A minibinder against a bacterial prohead serine protease domain-containing protein

We began with a 72-residue minibinder that laid one helix and one strand against its target, a bacterial prohead serine protease domain-containing protein.

The target sequence, possibly a single domain, was: MAGKNGDALGTVWGWASTEALDSQGDIISTGAVKEALGAYSRWRNVREMHEPRAIGVASHLSLMPKGLLVGADIYDKKCWDKIKRGIYKGFSVGGVVTSKRPRNFEGKTVDVITGMTIAEISVVDQPANPEAGFILVCERKE

The starting binder was: MKIEKIKKKIEKTLKKAYKNDPEKLELVIIILDIQLKEIFERPFDLYVKGYYIDDLSVNKNKTLKLTLEKKK

Folding the sequences together gives this model.
Amino acid sequence: MAGKNGDALGTVWGWASTEALDSQGDIISTGAVKEALGAYSRWRNVREMHEPRAIGVASHLSLMPKGLLVGADIYDKKCWDKIKRGIYKGFSVGGVVTSKRPRNFEGKTVDVITGMTIAEISVVDQPANPEAGFILVCERKE
Amino acid sequence: MKIEKIKKKIEKTLKKAYKNDPEKLELVIIILDIQLKEIFERPFDLYVKGYYIDDLSVNKNKTLKLTLEKKK
Repeated sequence: MAGKNGDALGTVWGWASTEALDSQGDIISTGAVKEALGAYSRWRNVREMHEPRAIGVASHLSLMPKGLLVGADIYDKKCWDKIKRGIYKGFSVGGVVTSKRPRNFEGKTVDVITGMTIAEISVVDQPANPEAGFILVCERKE
Repeated sequence: MKIEKIKKKIEKTLKKAYKNDPEKLELVIIILDIQLKEIFERPFDLYVKGYYIDDLSVNKNKTLKLTLEKKK
């Protein structure tokens, strides 16, 4: 288990990924996430806005039928303030697409990502996935 | 100890806030249970550990906001 809960400023929860059509016209399949999750779960690095700097740790990861549920402990004060103020609104997965296929979905041709890596999970101001908004923001005050 | 009373109050608040989205209500309850167990050995055992719920609210985006404060 990475980090001590008492040291974190708080924890944010939400979907890191679901099979919703994202703003880039892609769908990330649950199968692709399942294959990528093992490697990511060794590091559990959380960034902000995909910047190459960790600001937290994914202390909870659960692959559910709908998608990847994440609980992220946040240690960076400026990042935490943006979460509390609603400037950061949800999660986004960063990584490399290794395979995809076209599919007709609701009258459109979209790309379904069938293979990927997960290099990091970020908190962001505008999640590409419309279902990736924060579900719970839990602050700890001493 | 009035843990069951506090638990029922939380459940009533969540049921009201998410009444139009029962799947989200179930997910929020699961997440809240996990979050509180991480801090406490038993769910909603806040008094024994010296924490109390400072705030519990749902914003316009249906995000649950929980503030836990440790008694000095």

Every structure here was modelled, and every effect on binding was predicted from those models rather than measured.

On the binder's second helix, L27, I31 and I34 covered a largely hydrophobic target patch including W13, W15, L69 and I135. Binder Q35 hydrogen-bonded to target W13, and binder I39 rested against target R140. Alongside, the binder's second strand paired with the target's strand from I135 to K141, through the backbones of binder L64, L66, L68 and K70. Each variant was made from the best design so far, which I'll call the parent, and compared with it.

The first variant, L64Y+L66I, was predicted to bind far worse. Both leucines had belonged to the paired strand, lying against target L136 and C138, and the variant could not be placed reliably on the target. The bulkier tyrosine may have fitted poorly, but the pair left the cause open.

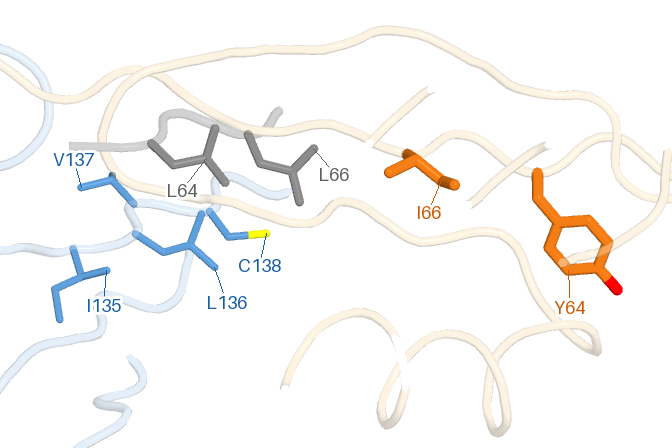
L64Y+L66I is overlaid on the parent's pose near target L136 and C138, with old side chains gray, new ones orange and target residues blue. The close-ups each come from a single predicted structure, whose polar contacts are dashed; only those that persist from model to model count as bonds in the text.

K65A+L68P+E69Y underperformed badly in silico. The original residues had touched target V137, C138 and K141, and no dependable binding arrangement emerged without them. Proline lacks the amide hydrogen used in strand pairing, so L68P was a plausible cause.

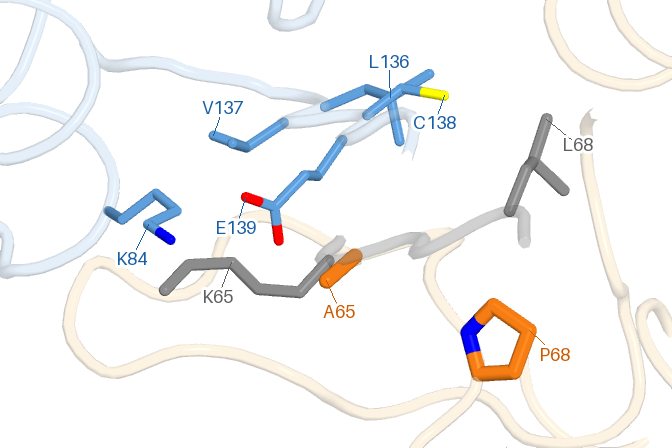
K65A and L68P are overlaid on the parent's pose beside target V137, C138 and E139.

Next came E38R+L68D+K70F, predicted to diminish binding sharply. Binder E38 had sat near the like charge of target D73, and arginine made a salt bridge there. But the binder now sat differently, and its positions 68 and 70 lost their backbone bonds to target E139 and K141, which probably outweighed the new bridge.

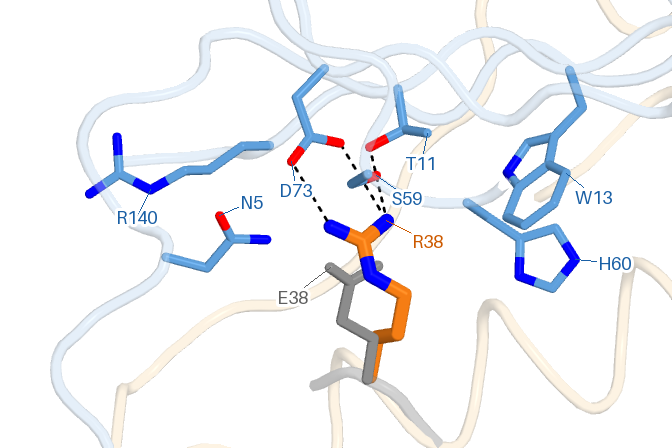
E38R is shown with target H60, D73 and R140.

L46K+L66I outperformed the parent in silico and became the new parent. Binder position 46, in a loop, had no lasting target contact before or after. Isoleucine at 66 kept leucine's backbone bonds to target V137 and E139 and its contact with C138. Beta-branched residues suit strands, which may have helped, but the contacts did not explain the gain.

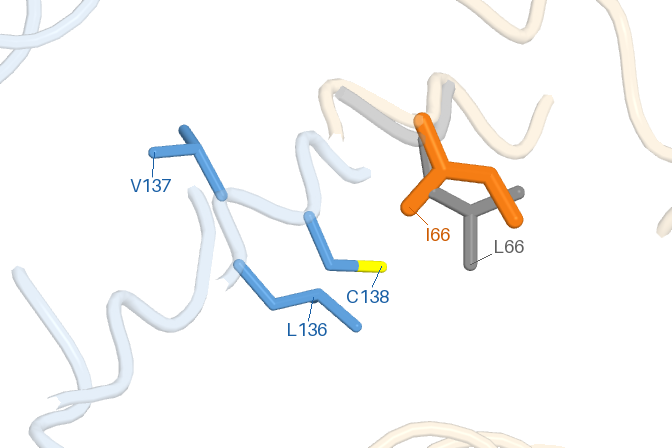
L66I lies beside target L136, V137 and C138.

With Q35D+I66V, the design was predicted to bind much worse. Valine preserved the strand contacts, but aspartate lost glutamine's hydrogen bond to target W13 and its contact with C138. The binder shifted, and its I39 left target R140. A short, charged side chain seemed a poor substitute for glutamine here.

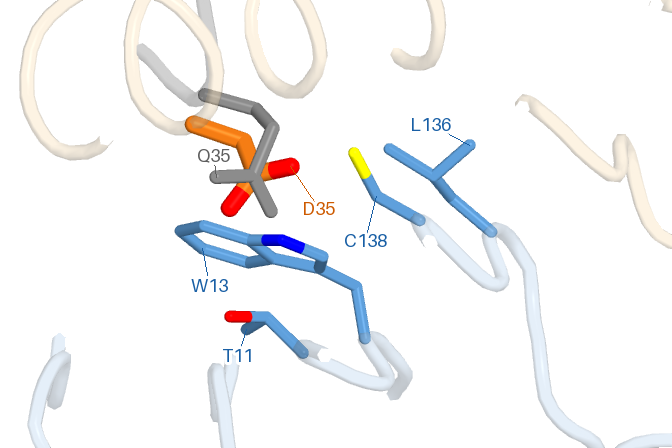
Q35D appears among target T11, W13, L136 and C138.

L27M+E38K left predicted binding about the same, so the parent stayed. Methionine still touched target W15 and M64, trading I135 for L69. Lysine gave up a hydrogen bond to target H60 for one to S59 and a salt bridge with D73, but approached the positive R140. Gains and costs may have cancelled.

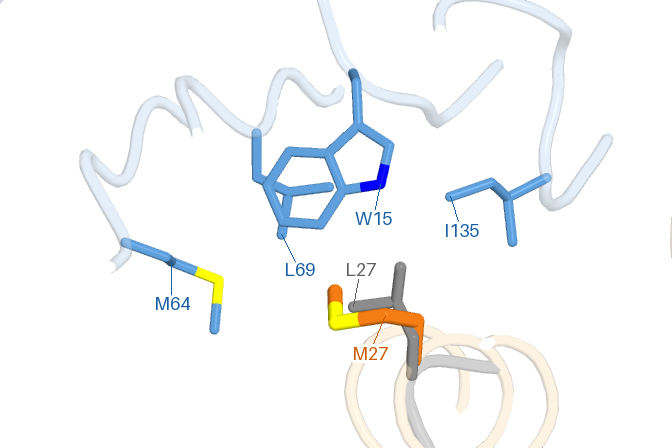
L27M is drawn with target W15, M64, L69 and I135.

The variant Q35T+I66Y+E69Q underperformed by a wide margin in silico. Tyrosine maintained the strand pairing, and binder position 69 only grazed target K141 either way. Threonine, however, lost the hydrogen bond to target W13, and binder I39 again left target R140. Suspicion fell once more on shortening Q35, though that change was never made alone.

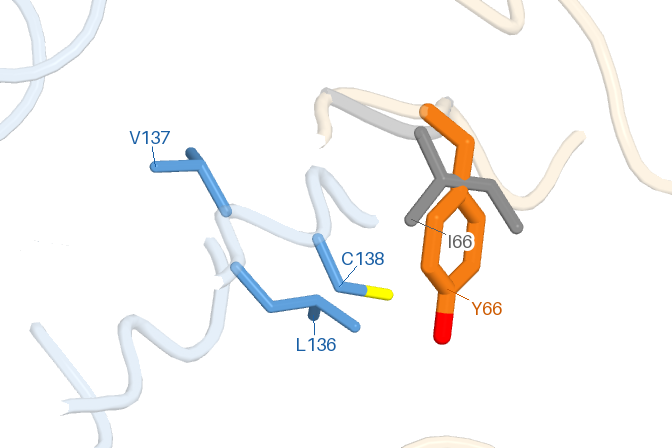
I66Y sits alongside target L136, V137 and C138.

K24Y+E38A+K65R was predicted to boost binding, and all three mutations were carried forward. Tyrosine reached target I135, where lysine had made no stable contact. Alanine surrendered the hydrogen bond to target H60 but removed a negative charge near D73. At binder position 65, lysine had hydrogen-bonded to the backbone of target K84, while arginine bonded to the backbones of both I83 and K84 and lay against V137. Any of these could have contributed.

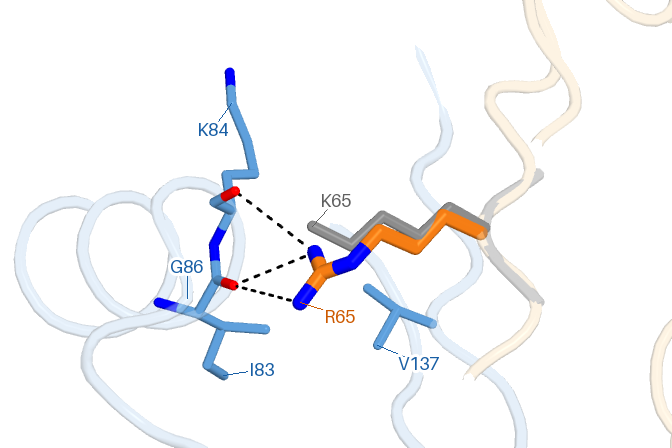
K65R is shown near target I83, K84 and V137.

Y24V+L64F+E69Q was predicted to bind worse than this new parent. Phenylalanine kept leucine's contacts, and glutamine added a hydrogen bond to the backbone of target E142. The small valine lost tyrosine's contact with target I135, and binder Q35 and I66 both came away from target L136, so looser packing was a reasonable explanation.

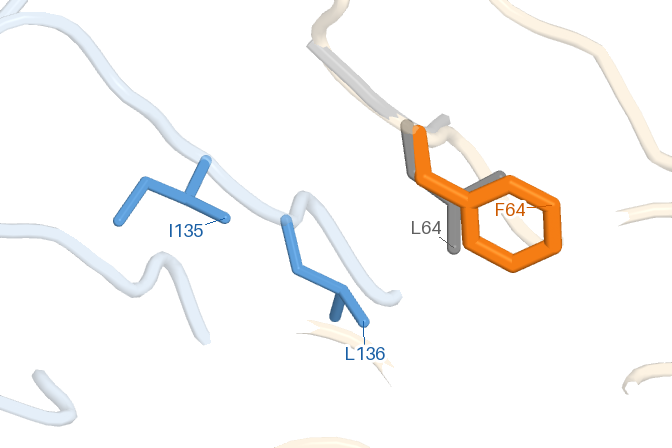
L64F appears next to target I135 and L136.

For L32N+D54F, the prediction was greatly diminished binding. The original residues had only brushed target L136 and K141, so their contacts hardly explained why the variant found no convincing position on the target. Asparagine is a poor helix former, and the binder's own fold may have suffered.

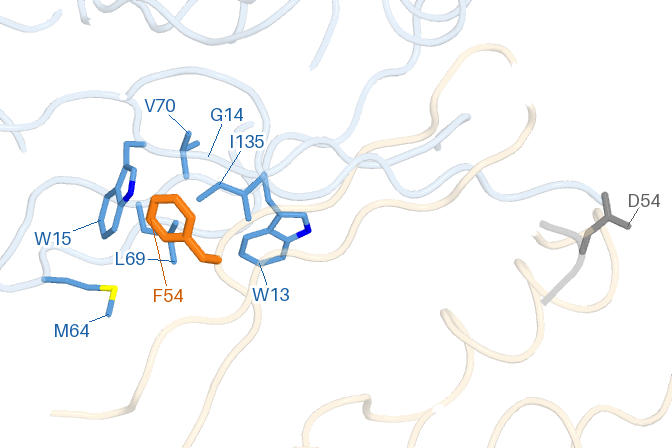
D54F is overlaid on the parent's pose, with target W13, W15, M64 and I135 drawn.

Y24M+I31E+E41P underperformed severely in silico. Binder I31 had nestled among target W13, L69, I135 and L136, whereas glutamate held none of them. Methionine lost tyrosine's contact with target I135, and the binder shifted. A charge facing that hydrophobic patch was probably costly, and proline at 41, a position off the interface, may also have disturbed the helix.

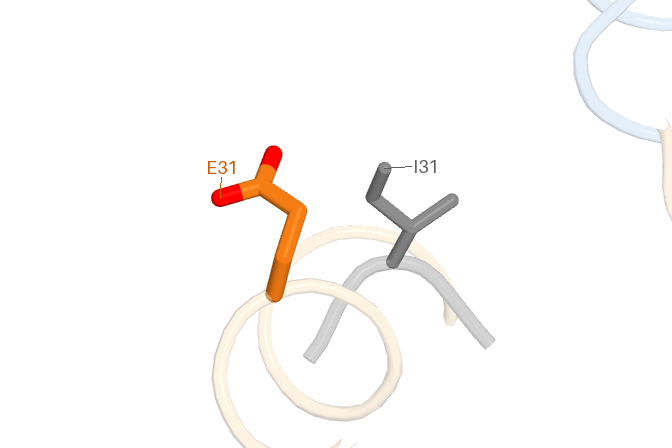
I31E is shown with the parent overlaid on the variant's pose and no target residue near enough to draw.

D54E+K70A was predicted to bind better and took over as the parent. Aspartate had scarcely reached target K141, but glutamate, one carbon longer, formed a salt bridge with it. Alanine kept the backbone pairing with that same lysine while removing a nearby positive charge. Both changes plausibly suited target K141, and elsewhere binder R42 gained a salt bridge with target D7.

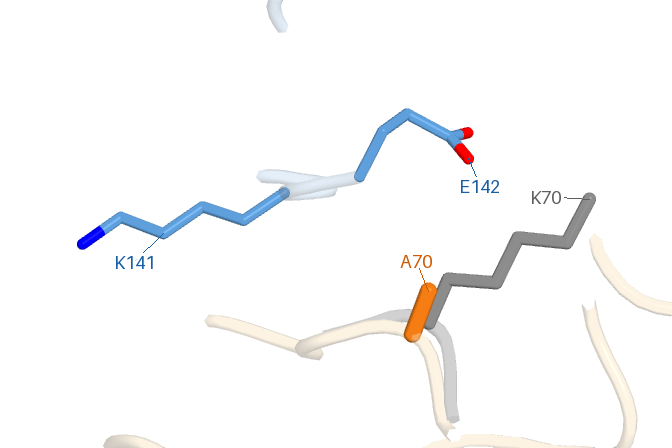
K70A lies next to target K141 and E142.

I39S+R42E was predicted to diminish binding substantially. Both original side chains had leaned on target R140. Serine hardly reached it, and glutamate touched target K4 instead, losing the bridge to D7. The binder also shifted, its Y24 leaving target I135, so the cost may have been spread along the helix.

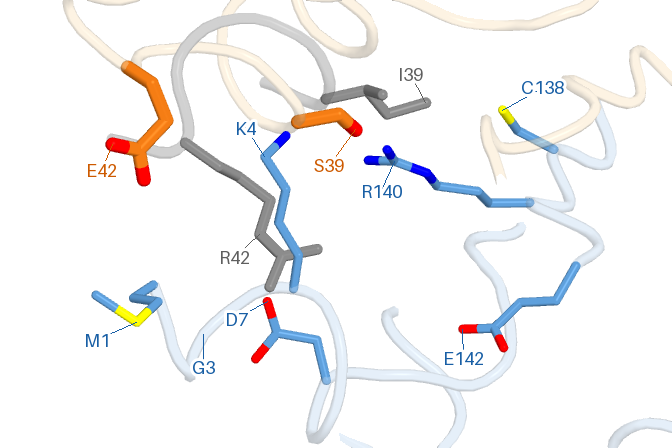
I39S+R42E is drawn with target K4, D7 and R140.

T13V+R42E performed on a par with the parent in silico and was not kept. Binder position 13 stayed off the interface, while glutamate at 42 lost arginine's contacts with target D7 and R140. Those contacts therefore appeared dispensable, at least in this combination.

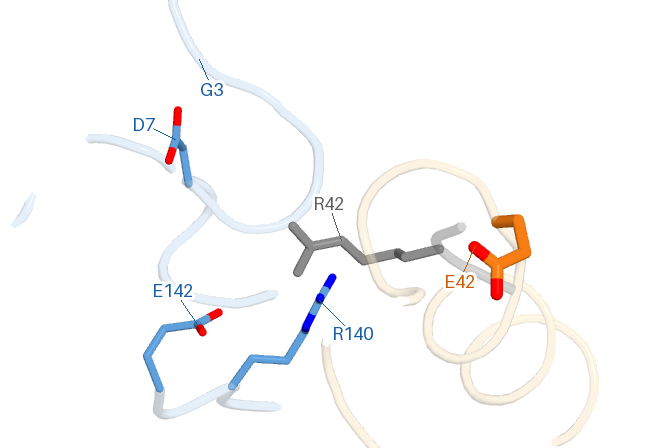
R42E appears with target G3, D7, R140 and E142.

In the case of L32I+E69K, predicted binding was essentially unchanged, and the parent remained. Isoleucine picked up a contact with target L136, and lysine lay against target K141 as glutamate had. Elsewhere, binder F44 met target R140 while binder R42 lost its bridge to target D7, perhaps an even trade.

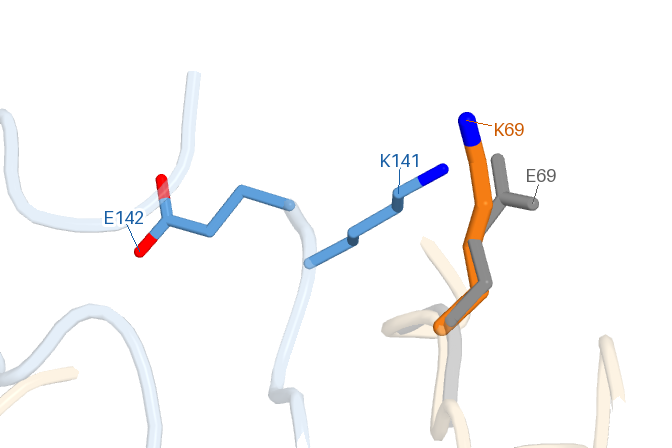
E69K sits beside target K141 and E142.

K2T+R42E was predicted to bind far worse. Binder position 2 made no persistent target contact in either form, and position 42 again lost target D7 and R140. Since R42E had been tolerated alongside T13V, that loss alone could not explain the drop. Here binder Y24 also left target I135 and binder Q35 left target L136, for reasons that were unclear.

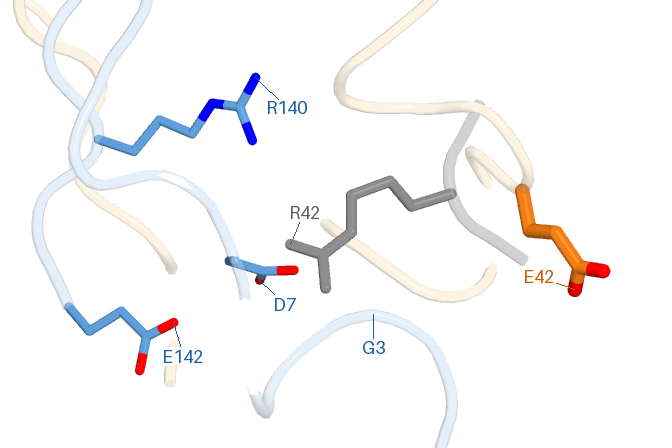
R42E is shown with target D7 and R140, along with G3 and E142.

I39S+R42E+V48H underperformed the parent in silico. Serine lost isoleucine's contact with target R140, glutamate formed a salt bridge with R140 in place of arginine's with D7, and histidine just skimmed target E142. The new charge pair apparently did not make up for the losses, which included binder Q35's hydrogen bond to target T11.

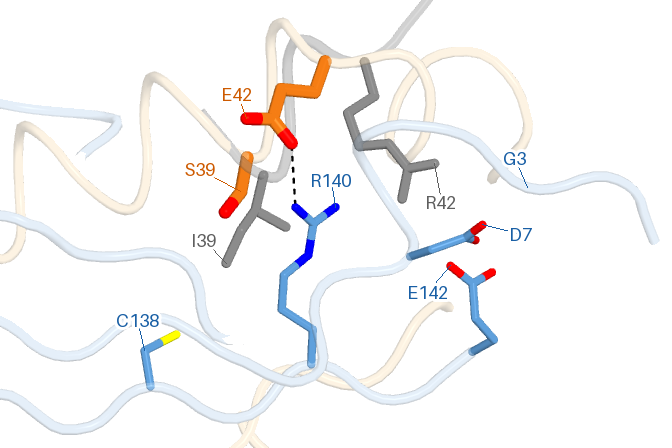
I39S and R42E appear with target D7, C138 and R140.

The best design overall thus carried K24Y+E38A+L46K+D54E+K65R+L66I+K70A. It was predicted to bind far better than the starting design, and its interface was modelled with confidence.

Its sequence was: MKIEKIKKKIEKTLKKAYKNDPEYLELVIIILDIQLKAIFERPFDKYVKGYYIEDLSVNKNKTLRITLEAKK

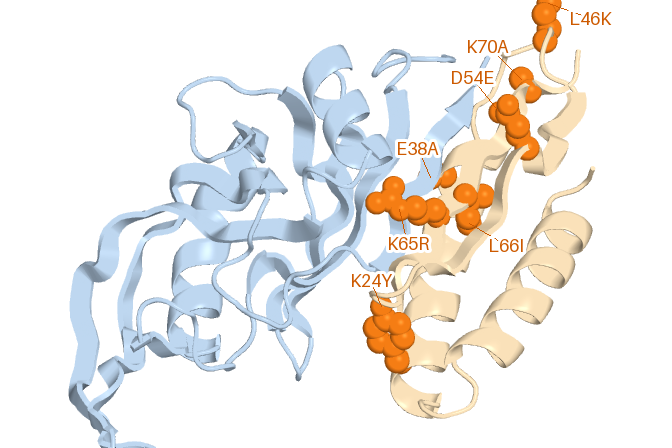
The whole final complex shows the target in pale blue and the binder in pale orange, with side chains that differ from the start as orange spheres.

So what does this target want from a binder? Along the helix, the predictions favored hydrophobic side chains at binder positions 27, 31 and 34 over the target's W13 and W15 patch, with tyrosine at 24 reaching target I135. They favored glutamine at 35, long enough to hydrogen-bond to target T11 and W13, and isoleucine at 39 against target R140. Position 38 did not need an acid beside target D73, and the case for arginine at 42 was mixed.

Along the strand, they favored unbroken backbone pairing through binder positions 64, 66, 68 and 70, held in the best design by leucine, isoleucine, leucine and alanine. Arginine at 65 reached the backbone of target I83 and K84, and glutamate at 54, on the binder's other strand, paired with target K141. Because mutations came in groups, these individual preferences remain inferences. The predictions argued against proline or aspartate at binder position 68, a charge at 31, and short polar side chains at 35 or 39, and a new salt bridge did not rescue variants that lost strand pairing or the packing at 39.